Interviewer: The target is lactoylglutathione lyase from Actinomycetes: MRTLHVGLRVSEPERSLAFYTAVGYRLVGTVEGTAHGSLTMLQLPGDDFVTIELVHDPARGAAGPGDGLNHLVIQVESVAETHADLAARGIEPGPIERPGGPAGPQTCWISDPDGYRIELVQWPDGHPDGLTRADFR

The starting nanobody, numbered sequentially along its chain, is: EVQLVESGGGVVQPGGSLRLSCAASGSTSGISAMYWYRQAAGIERELIATIFSSGSTLYVDSVKGRFTISRDNSENTMYLQMNSLRAEDTGLYYCAALVNTGGNYPFYWGQGTLVTVSS

Predicted starting complex, target first:
Amino acid sequence: MRTLHVGLRVSEPERSLAFYTAVGYRLVGTVEGTAHGSLTMLQLPGDDFVTIELVHDPARGAAGPGDGLNHLVIQVESVAETHADLAARGIEPGPIERPGGPAGPQTCWISDPDGYRIELVQWPDGHPDGLTRADFR
Amino acid sequence: EVQLVESGGGVVQPGGSLRLSCAASGSTSGISAMYWYRQAAGIERELIATIFSSGSTLYVDSVKGRFTISRDNSENTMYLQMNSLRAEDTGLYYCAALVNTGGNYPFYWGQGTLVTVSS
């Protein structure tokens, strides 16, 4: 079995699509009239399949992360270049940090229009594009 | 607060051209990007073109090579040049703006302008 995508409730699907497009996502497709409302399917160019599903239910009020969803993580090849690209597109990225010290990853944060936090991570040279069992030995 | 007003819609024959305008007013200095959406009868609005504050642009495949999004030097007006129009381009065309206000991203809509492509 394999993890596919996360579903995020959104207050305004067109607003969220505009934000994620500025981040670099592509619209894959939409599904209307589901039991949960309308669905907007997104992926990054490096993704093999849909990775974000935006869910809009007009019968529900404003969306938000609540108490449970802390953040999402996106791997980037260069935090510095991505930070500059996002700023040029009018997205306000947070400061570049190195939370694990000089040998650790570089990170910065963005927030989407509904308050979902997204961590952008550049792993050190030679590290896989994400955490593996090797990181916890 | 940002106000958006579209204009330039009308009736045109297939293969013809139209230029839509979107005038932005209010607190426009924080505009991150501006967009054109279109809505055919009975269908949800679809994003068709984006222009970022940097000047870079994105298009959906169905309009690439036919439509051009731009901004004029007066900074408050966005355009959509539509060439080689087809019957399936008929619909309401909406301007939209994403505004960055200190890491918040309020989103504003225009009222729409109607484009009809018919012989």
């Amino acid at each position: 079995m394999r993890t596919l995508h996360v579903g995020l409730r959104v207050s305004e699907p067109e607003r969220s699509l505009a934000f994620y497009t500025a981040v670099g996502y592509r619209l894959v497709g939409t599904v209307e009239g589901t039991a949960h409302g309308s669905l907007t399917m997104l992926q990054l160019p490096g993704d093999d399949f849909v990775t974000i599903e935006l869910v809009h239910d007009p019968a529900r009020g404003a969306a938000g992360p609540g108490d449970g969803l802390n953040h999402l993580v996106i791997q980037v090849e260069s935090v510095a270049e991505t930070h500059a690209d996002l700023a040029a597109r009018g997205i306000e990225p947070g400061p570049i940090e190195r939370p694990g010290g000089p040998a650790g990853p570089q990170t910065c944060w963005i927030s989407d229009p509904d308050g979902y936090r997204i961590e952008l991570v550049q792993w050190p040279d030679g590290h896989p594009d994400g955490l593996t069992r090797a990181d916890f030995r | 607060e940002v106000q958006l007003v579209e204009s330039g819609g009308g009736v045109v024959q297939p293969g013809g051209s139209l230029r839509l305008s979107c005038a932005a007013s209010g607190s426009t200095s924080g505009i991150s990007a501006m967009y054109w959406y279109r809505q055919a009868a009975g269908i949800e609005r679809e994003l068709i073109a984006t222009i970022f504050s940097s000047g870079s642009t994105l298009y959906v495949d169905s309009v690439k090579g036919r439509f051009t999004i731009s901004r004029d030097n007066s900074e408050n007006t966005m355009y959509l040049q539509m060439n080689s129009l087809r019957a399936e381009d008929t619909g309401l065309y909406y301007c939209a703006a994403l505004v960055n206000t200190g890491g918040n991203y309020p989103f504003y809509w225009g009222q729409g302008t109607l484009v009809t492509v018919s012989s």

All structures and effects on binding here are computed, not measured.

Evaluate G102S+G103E: better predicted binder, worse, or equivalent?

Designer: A far worse predicted binder. In the binder's CDR3 loop, Gly102 grazes target Glu92, and the Gly103 backbone hydrogen-bonds to it. The variant has no reliable placement on the target. The loop may need glycine's flexibility, or the new glutamate may repel Glu92, but neither swap is tested alone.

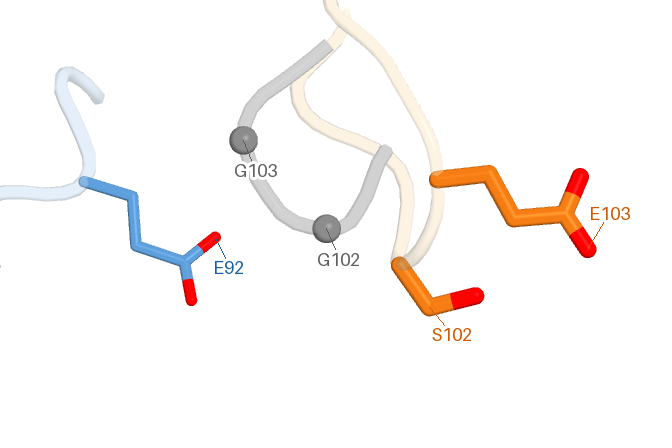
G102S+G103E is overlaid on the earlier pose near target Glu92, with old side chains gray, new ones orange and target residues blue. Throughout, dashed lines are the polar contacts of just the one model drawn; the description keeps to bonds found in a majority of the models.

Interviewer: Tell me plainly whether S32R+S53T helps or harms predicted binding.

Designer: It harms it badly. Binder Ser32, in CDR1, hydrogen-bonds to the backbone of target Gly90, while Ser53, in CDR2, bonds to that of target Ala88. No convincing complex emerges afterward, perhaps because larger side chains fit poorly so near the target's main chain.

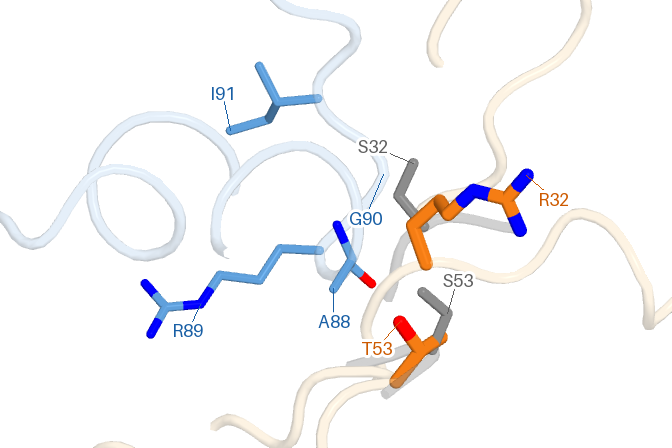
S32R+S53T is shown beside target Ala88, Arg89, Gly90 and Ile91.

Interviewer: Indicate whether Y105A raises, lowers, or preserves binding.

Designer: It lowers predicted binding sharply. Binder Tyr105, in CDR3, rests against target Phe19, Ile91 and Pro113 and hydrogen-bonds to the backbone of target Glu92. Alanine lacks both the ring and the hydroxyl, which probably explains why the pose becomes uncertain.

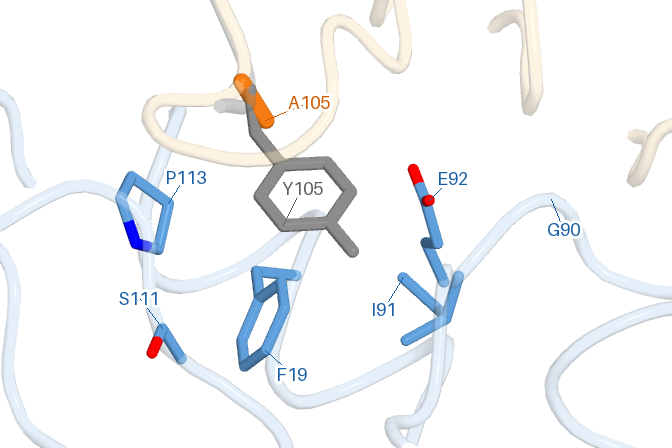
Y105A is overlaid on the earlier pose near target Phe19, Ile91, Glu92 and Pro113.

Interviewer: Does G103R+Y105N improve recognition of the target?

Designer: No, predicted recognition worsens greatly, with no dependable pose. Both parent residues hydrogen-bond to target Glu92. Asparagine is probably too short and polar to cover the tyrosine's hydrophobic patch, and arginine may strain the loop, though their effects can't be separated.

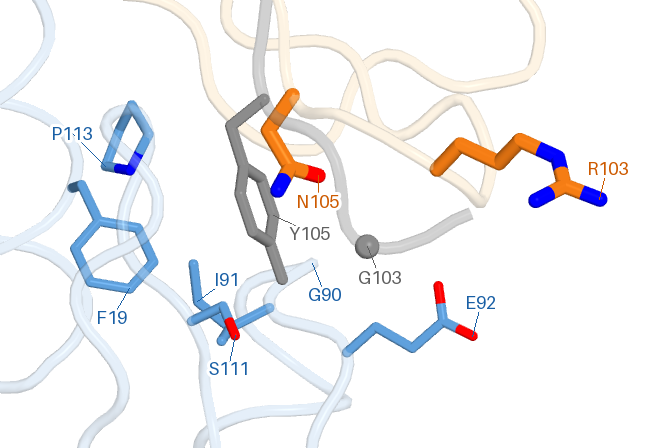
G103R+Y105N is overlaid on the earlier pose near target Phe19, Glu92 and Pro113.

Interviewer: Is N100T a better binder, a worse one, or equivalent?

Designer: Far worse, as modelled. Binder Asn100, in CDR3, hydrogen-bonds to target Glu92 and the backbone of target Gly90. With threonine, the nanobody finds no settled position. A shorter, branched side chain presumably can't bridge those partners as the amide does.

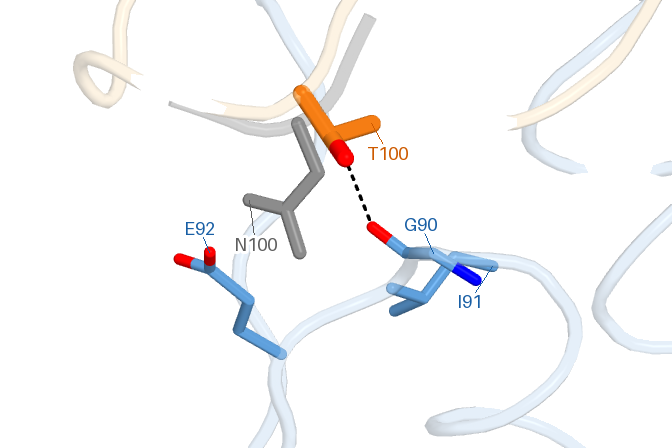
N100T is shown with target Gly90, Ile91 and Glu92.

Interviewer: Does L58E+F107L help or harm?

Designer: Neither, really, in the prediction. Binder position 58, in CDR2, only brushes target Thr21 either way. In CDR3, Leu107 lies against target Glu14, Arg15 and Ala18 as phenylalanine does, suggesting that another hydrophobic residue can serve. Binder Arg45 gains a salt bridge to target Glu14 and binder Tyr35 a hydrogen bond to the target's Ala18 backbone, while binder Gly103 loses its bond to target Glu92. The starting design remains the parent sequence.

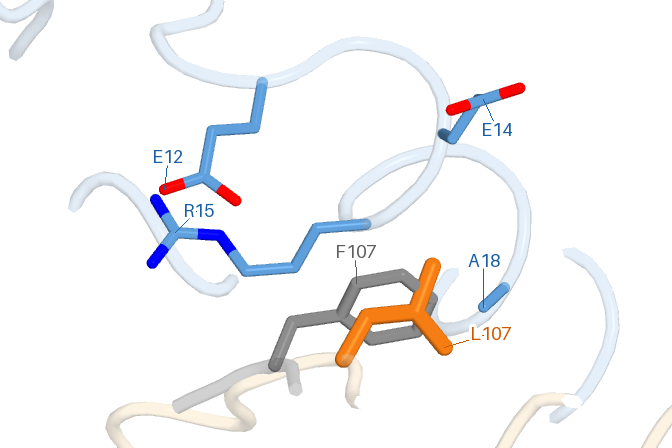
F107L is shown with target Glu12, Glu14, Arg15 and Ala18.

Interviewer: Does S32A+S54D raise, lower, or preserve binding?

Designer: It raises predicted binding and becomes the parent sequence. Binder Ala32 gives up serine's hydrogen bond but stays against target Gly90. Asp54, in CDR2, keeps the main-chain hydrogen bond with target Ala88. Binder Phe52 now reaches target Thr21, and binder Ser53 bonds to the Gly90 backbone. The loops may seat better, though neither swap can take the credit alone.

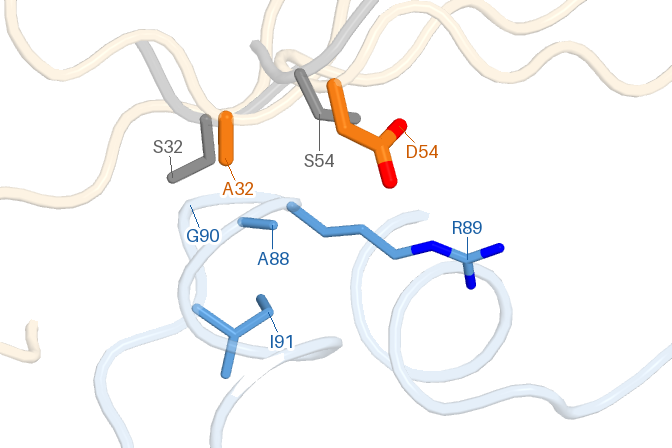
S32A+S54D is shown with target Ala88, Arg89, Gly90 and Ile91.

Interviewer: Does A32K confer improved recognition?

Designer: No, computed recognition is far worse. Binder Ala32 sits directly against target Gly90, and lysine leaves no trustworthy pose. Together with the earlier arginine round, this suggests that long, positive side chains don't fit here.

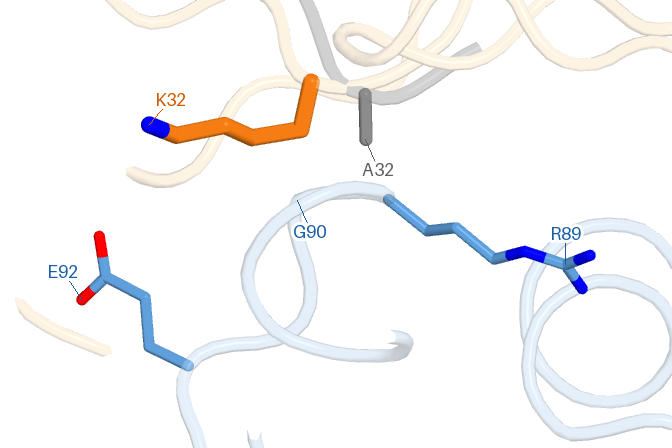
A32K is shown with target Arg89, Gly90 and Glu92.

Interviewer: Evaluate D54Y: better, worse, or equivalent?

Designer: A worse predicted binder. Tyrosine touches target Ala88 and Arg89 and hydrogen-bonds to the latter. However, the main-chain bond to Ala88 disappears, as does binder Ser53's bond to target Gly90. The new contacts apparently don't repay those losses.

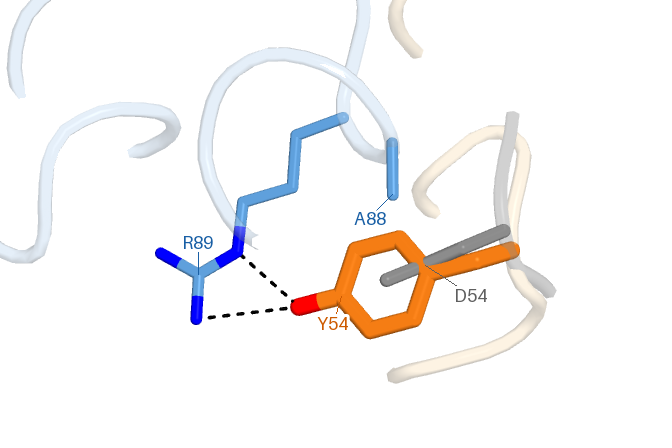
D54Y is shown with target Ala88 and Arg89.

Interviewer: Tell me whether D54L helps or harms.

Designer: It harms predicted binding. Leucine still touches target Ala88, but without the main-chain bond. Binder Phe52 also loses target Thr21, and binder Ser53 its bond to target Gly90. As with tyrosine, extra bulk may unsettle CDR2, and losing a negative charge near target Arg89 could matter too.

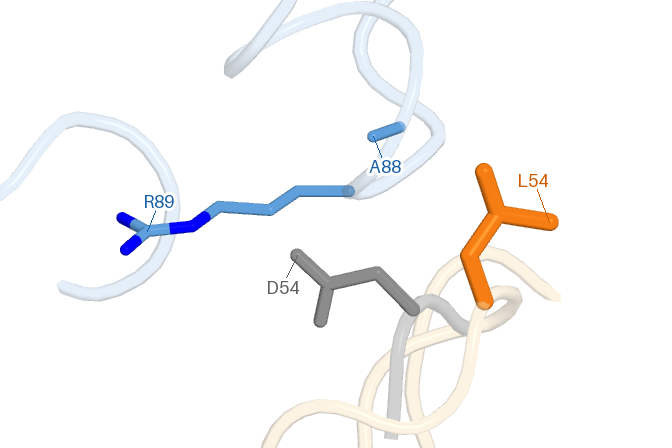
D54L is shown with target Ala88 and Arg89.

Interviewer: Indicate whether S53K+D54Y raises, lowers, or preserves binding.

Designer: It lowers modelled binding. Binder Lys53 leans on target Gly90, without serine's bonds to the target backbone at Ala88 and Gly90. Binder Tyr54 keeps the main-chain bond this time, so that bond alone seems insufficient. Elsewhere, binder Phe52 leaves target Thr21, and binder Gly103 and Tyr105 lose their bonds to target Glu92.

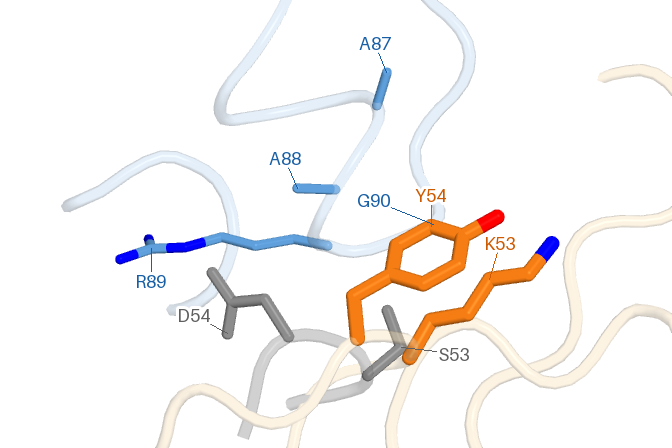
S53K+D54Y is shown with target Ala87, Ala88, Arg89 and Gly90.

Interviewer: Does Y105K improve recognition?

Designer: No, predicted recognition falls steeply, and the binder can't be placed with confidence. Lysine is long, but a flexible, charged chain is probably a poor substitute for a ring against target Phe19, Ile91 and Pro113.

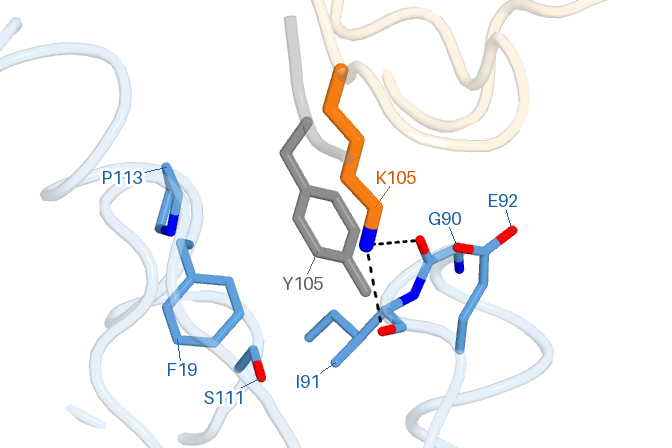
Y105K is shown with target Phe19, Ile91, Glu92 and Pro113.

Interviewer: Is F107R better, worse, or equivalent?

Designer: Far worse, by prediction. Binder Phe107 covers target Glu14, Arg15 and Ala18 on a helix, and arginine yields no clear docking. Since leucine is tolerated in an earlier pair, the likely problem is charge in a packed spot beside Arg15.

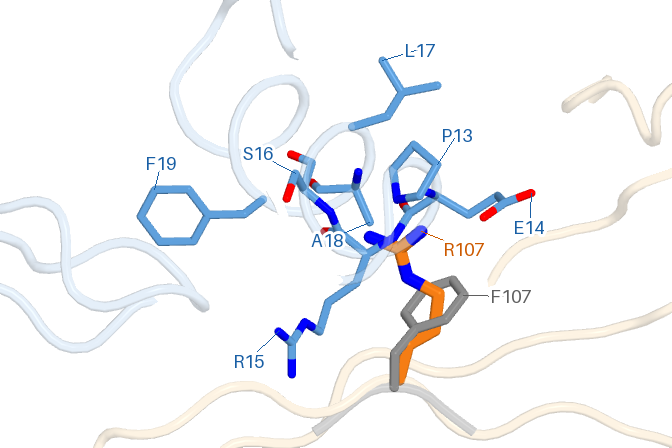
F107R is overlaid on the earlier pose near target Glu14, Arg15 and Ala18.

Interviewer: Plainly, does Y105V help or harm?

Designer: It harms predicted binding severely, leaving the pose unresolved. Valine is hydrophobic, but it probably can't span target Phe19, Ile91 and Pro113, and it has no hydroxyl for the target's Glu92 backbone. Being nonpolar doesn't appear to be enough.

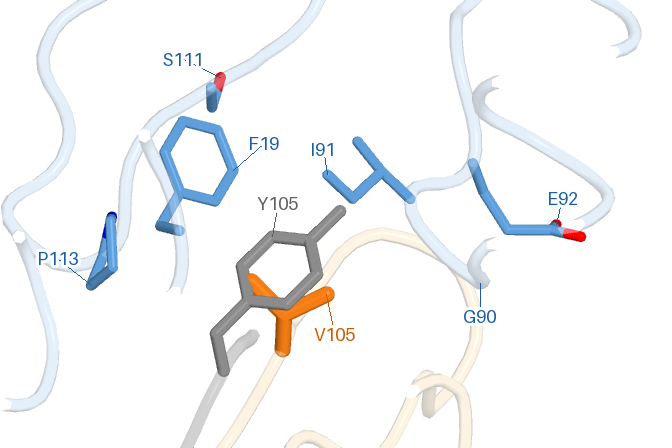
Y105V is shown with target Phe19, Ile91, Glu92 and Pro113.

Interviewer: Does F52S+P106L raise, lower, or preserve binding?

Designer: It raises computed binding, and both swaps enter the parent sequence. In CDR2, Ser52 keeps phenylalanine's contact with target Arg89 but loses target Thr21 and Ala22. In CDR3, Leu106 skims target Arg15, where proline has no lasting contact. The binder's Tyr105 backbone gains a bond to Arg15, and binder Asp54 meets Arg89.

Meanwhile, binder Ser53, Asp54 and Tyr105 lose bonds to the target backbone at Gly90, Ala88 and Glu92, respectively. Removing proline may let CDR3 settle differently, but the contacts don't clearly explain the gain.

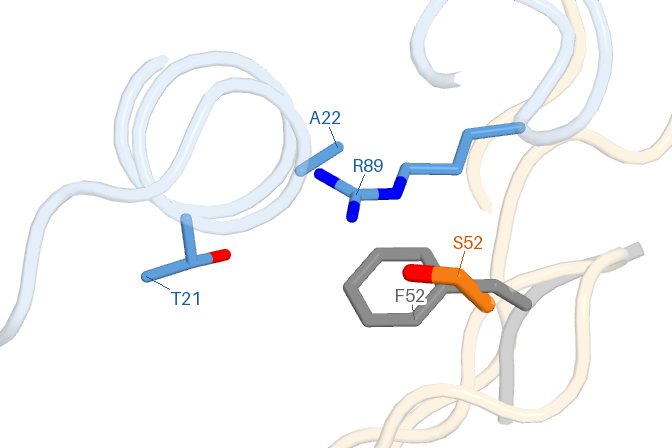
F52S is shown with target Thr21, Ala22 and Arg89.

Interviewer: Does Y35V confer improved recognition?

Designer: Yes, predicted recognition improves, and the swap is kept. Binder Tyr35, in CDR1, presses on target Ala18 and bonds to its backbone, whereas valine hardly reaches it. Binder Leu47, in the framework, now meets target Leu27, and binder Leu58 settles onto target Thr21. Removing the ring may let neighboring surfaces close up.

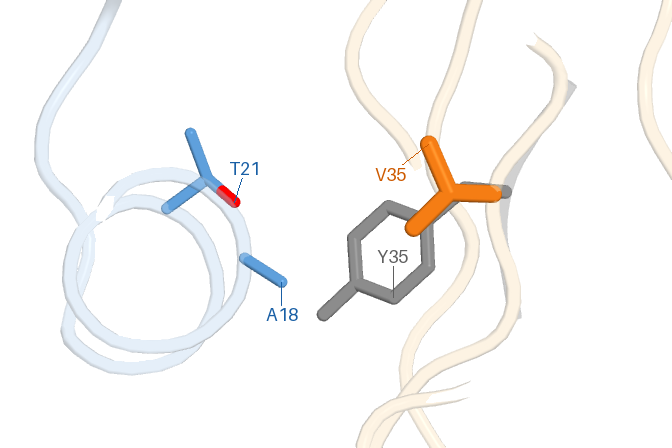
Y35V is shown with target Ala18 and Thr21.

Interviewer: Evaluate S52F: better binder, worse binder, or equivalent?

Designer: A better predicted binder, and the new parent sequence. Serine touches only target Arg89, while the restored ring also covers target Thr21 and Ala22. Binder Asp54 regains its main-chain bond with target Ala88, binder Ser56 bonds to Arg89, and binder Tyr105 contacts target Ile91. Binder Leu47, Leu58 and Phe107 lose touch with target Leu27, Arg26 and Ala18, respectively.

This hints that P106L drives the earlier paired gain, although position 35 has changed in between.

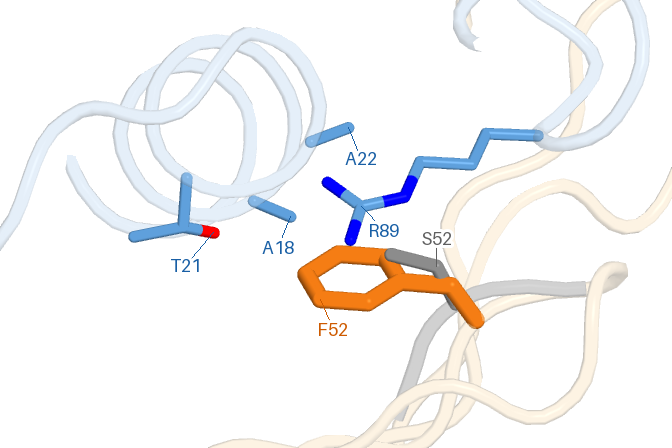
S52F is shown with target Ala18, Thr21, Ala22 and Arg89.

Interviewer: Tell me whether S53D helps or harms.

Designer: It harms predicted binding, so the parent sequence stands. Binder Ser53 hydrogen-bonds to the target backbone at Ala88 and Arg89. Aspartate stays against Arg89 but loses those bonds, and binder Asp54 stops resting on that arginine. Serine's hydroxyl can donate to backbone carbonyls and a carboxylate can't, which likely outweighs any charge attraction.

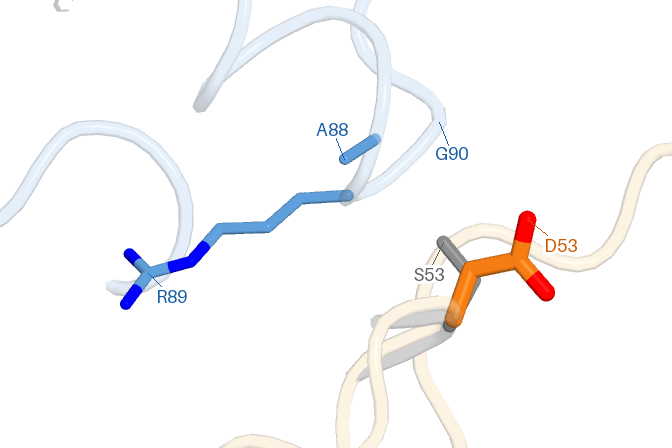
S53D is shown with target Ala88, Arg89 and Gly90.

Interviewer: Which design is best overall?

Designer: The one carrying S32A+Y35V+S54D+P106L. It is predicted to bind far better than the start, with a confidently modelled interface: EVQLVESGGGVVQPGGSLRLSCAASGSTSGIAAMVWYRQAAGIERELIATIFSDGSTLYVDSVKGRFTISRDNSENTMYLQMNSLRAEDTGLYYCAALVNTGGNYLFYWGQGTLVTVSS

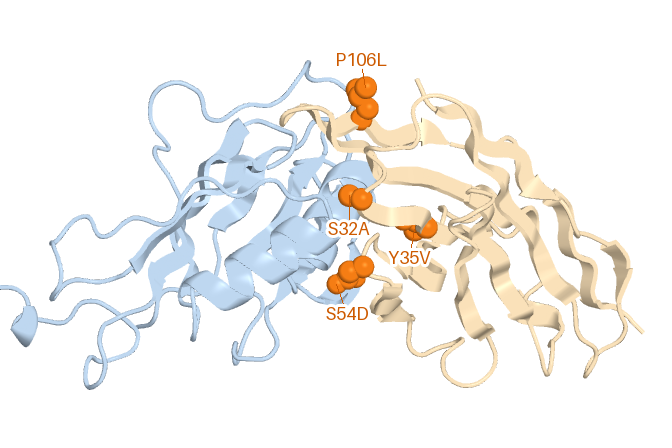
The final complex shows the target in pale blue and the binder in pale orange, with side chains that differ from the start as orange spheres.

Interviewer: What does this target want from a binder?

Designer: The predictions favor hydrophobic packing beside compact residues that approach the target's backbone. Binder Tyr105 covers target Phe19, Ile91 and Pro113, and every replacement tried fares far worse. Binder Phe52 spans target Thr21, Ala22 and Arg89, while position 107 suits phenylalanine, or possibly leucine, against target Glu14 and Arg15.

Along the target stretch from Ala88 to Glu92, they favor a small residue at binder position 32 and hydrogen bonds from binder Ser53, Asp54, Asn100 and Gly103. Asp54 also forms a salt bridge with target Arg89 in the final model. Valine beats tyrosine at binder position 35, and Leu106 may help, although neither makes much contact.

They argue against long, positive side chains at binder positions 32, 105 and 107, bulk at 54, charge at 53, threonine at 100 and, less certainly, replacing Gly103.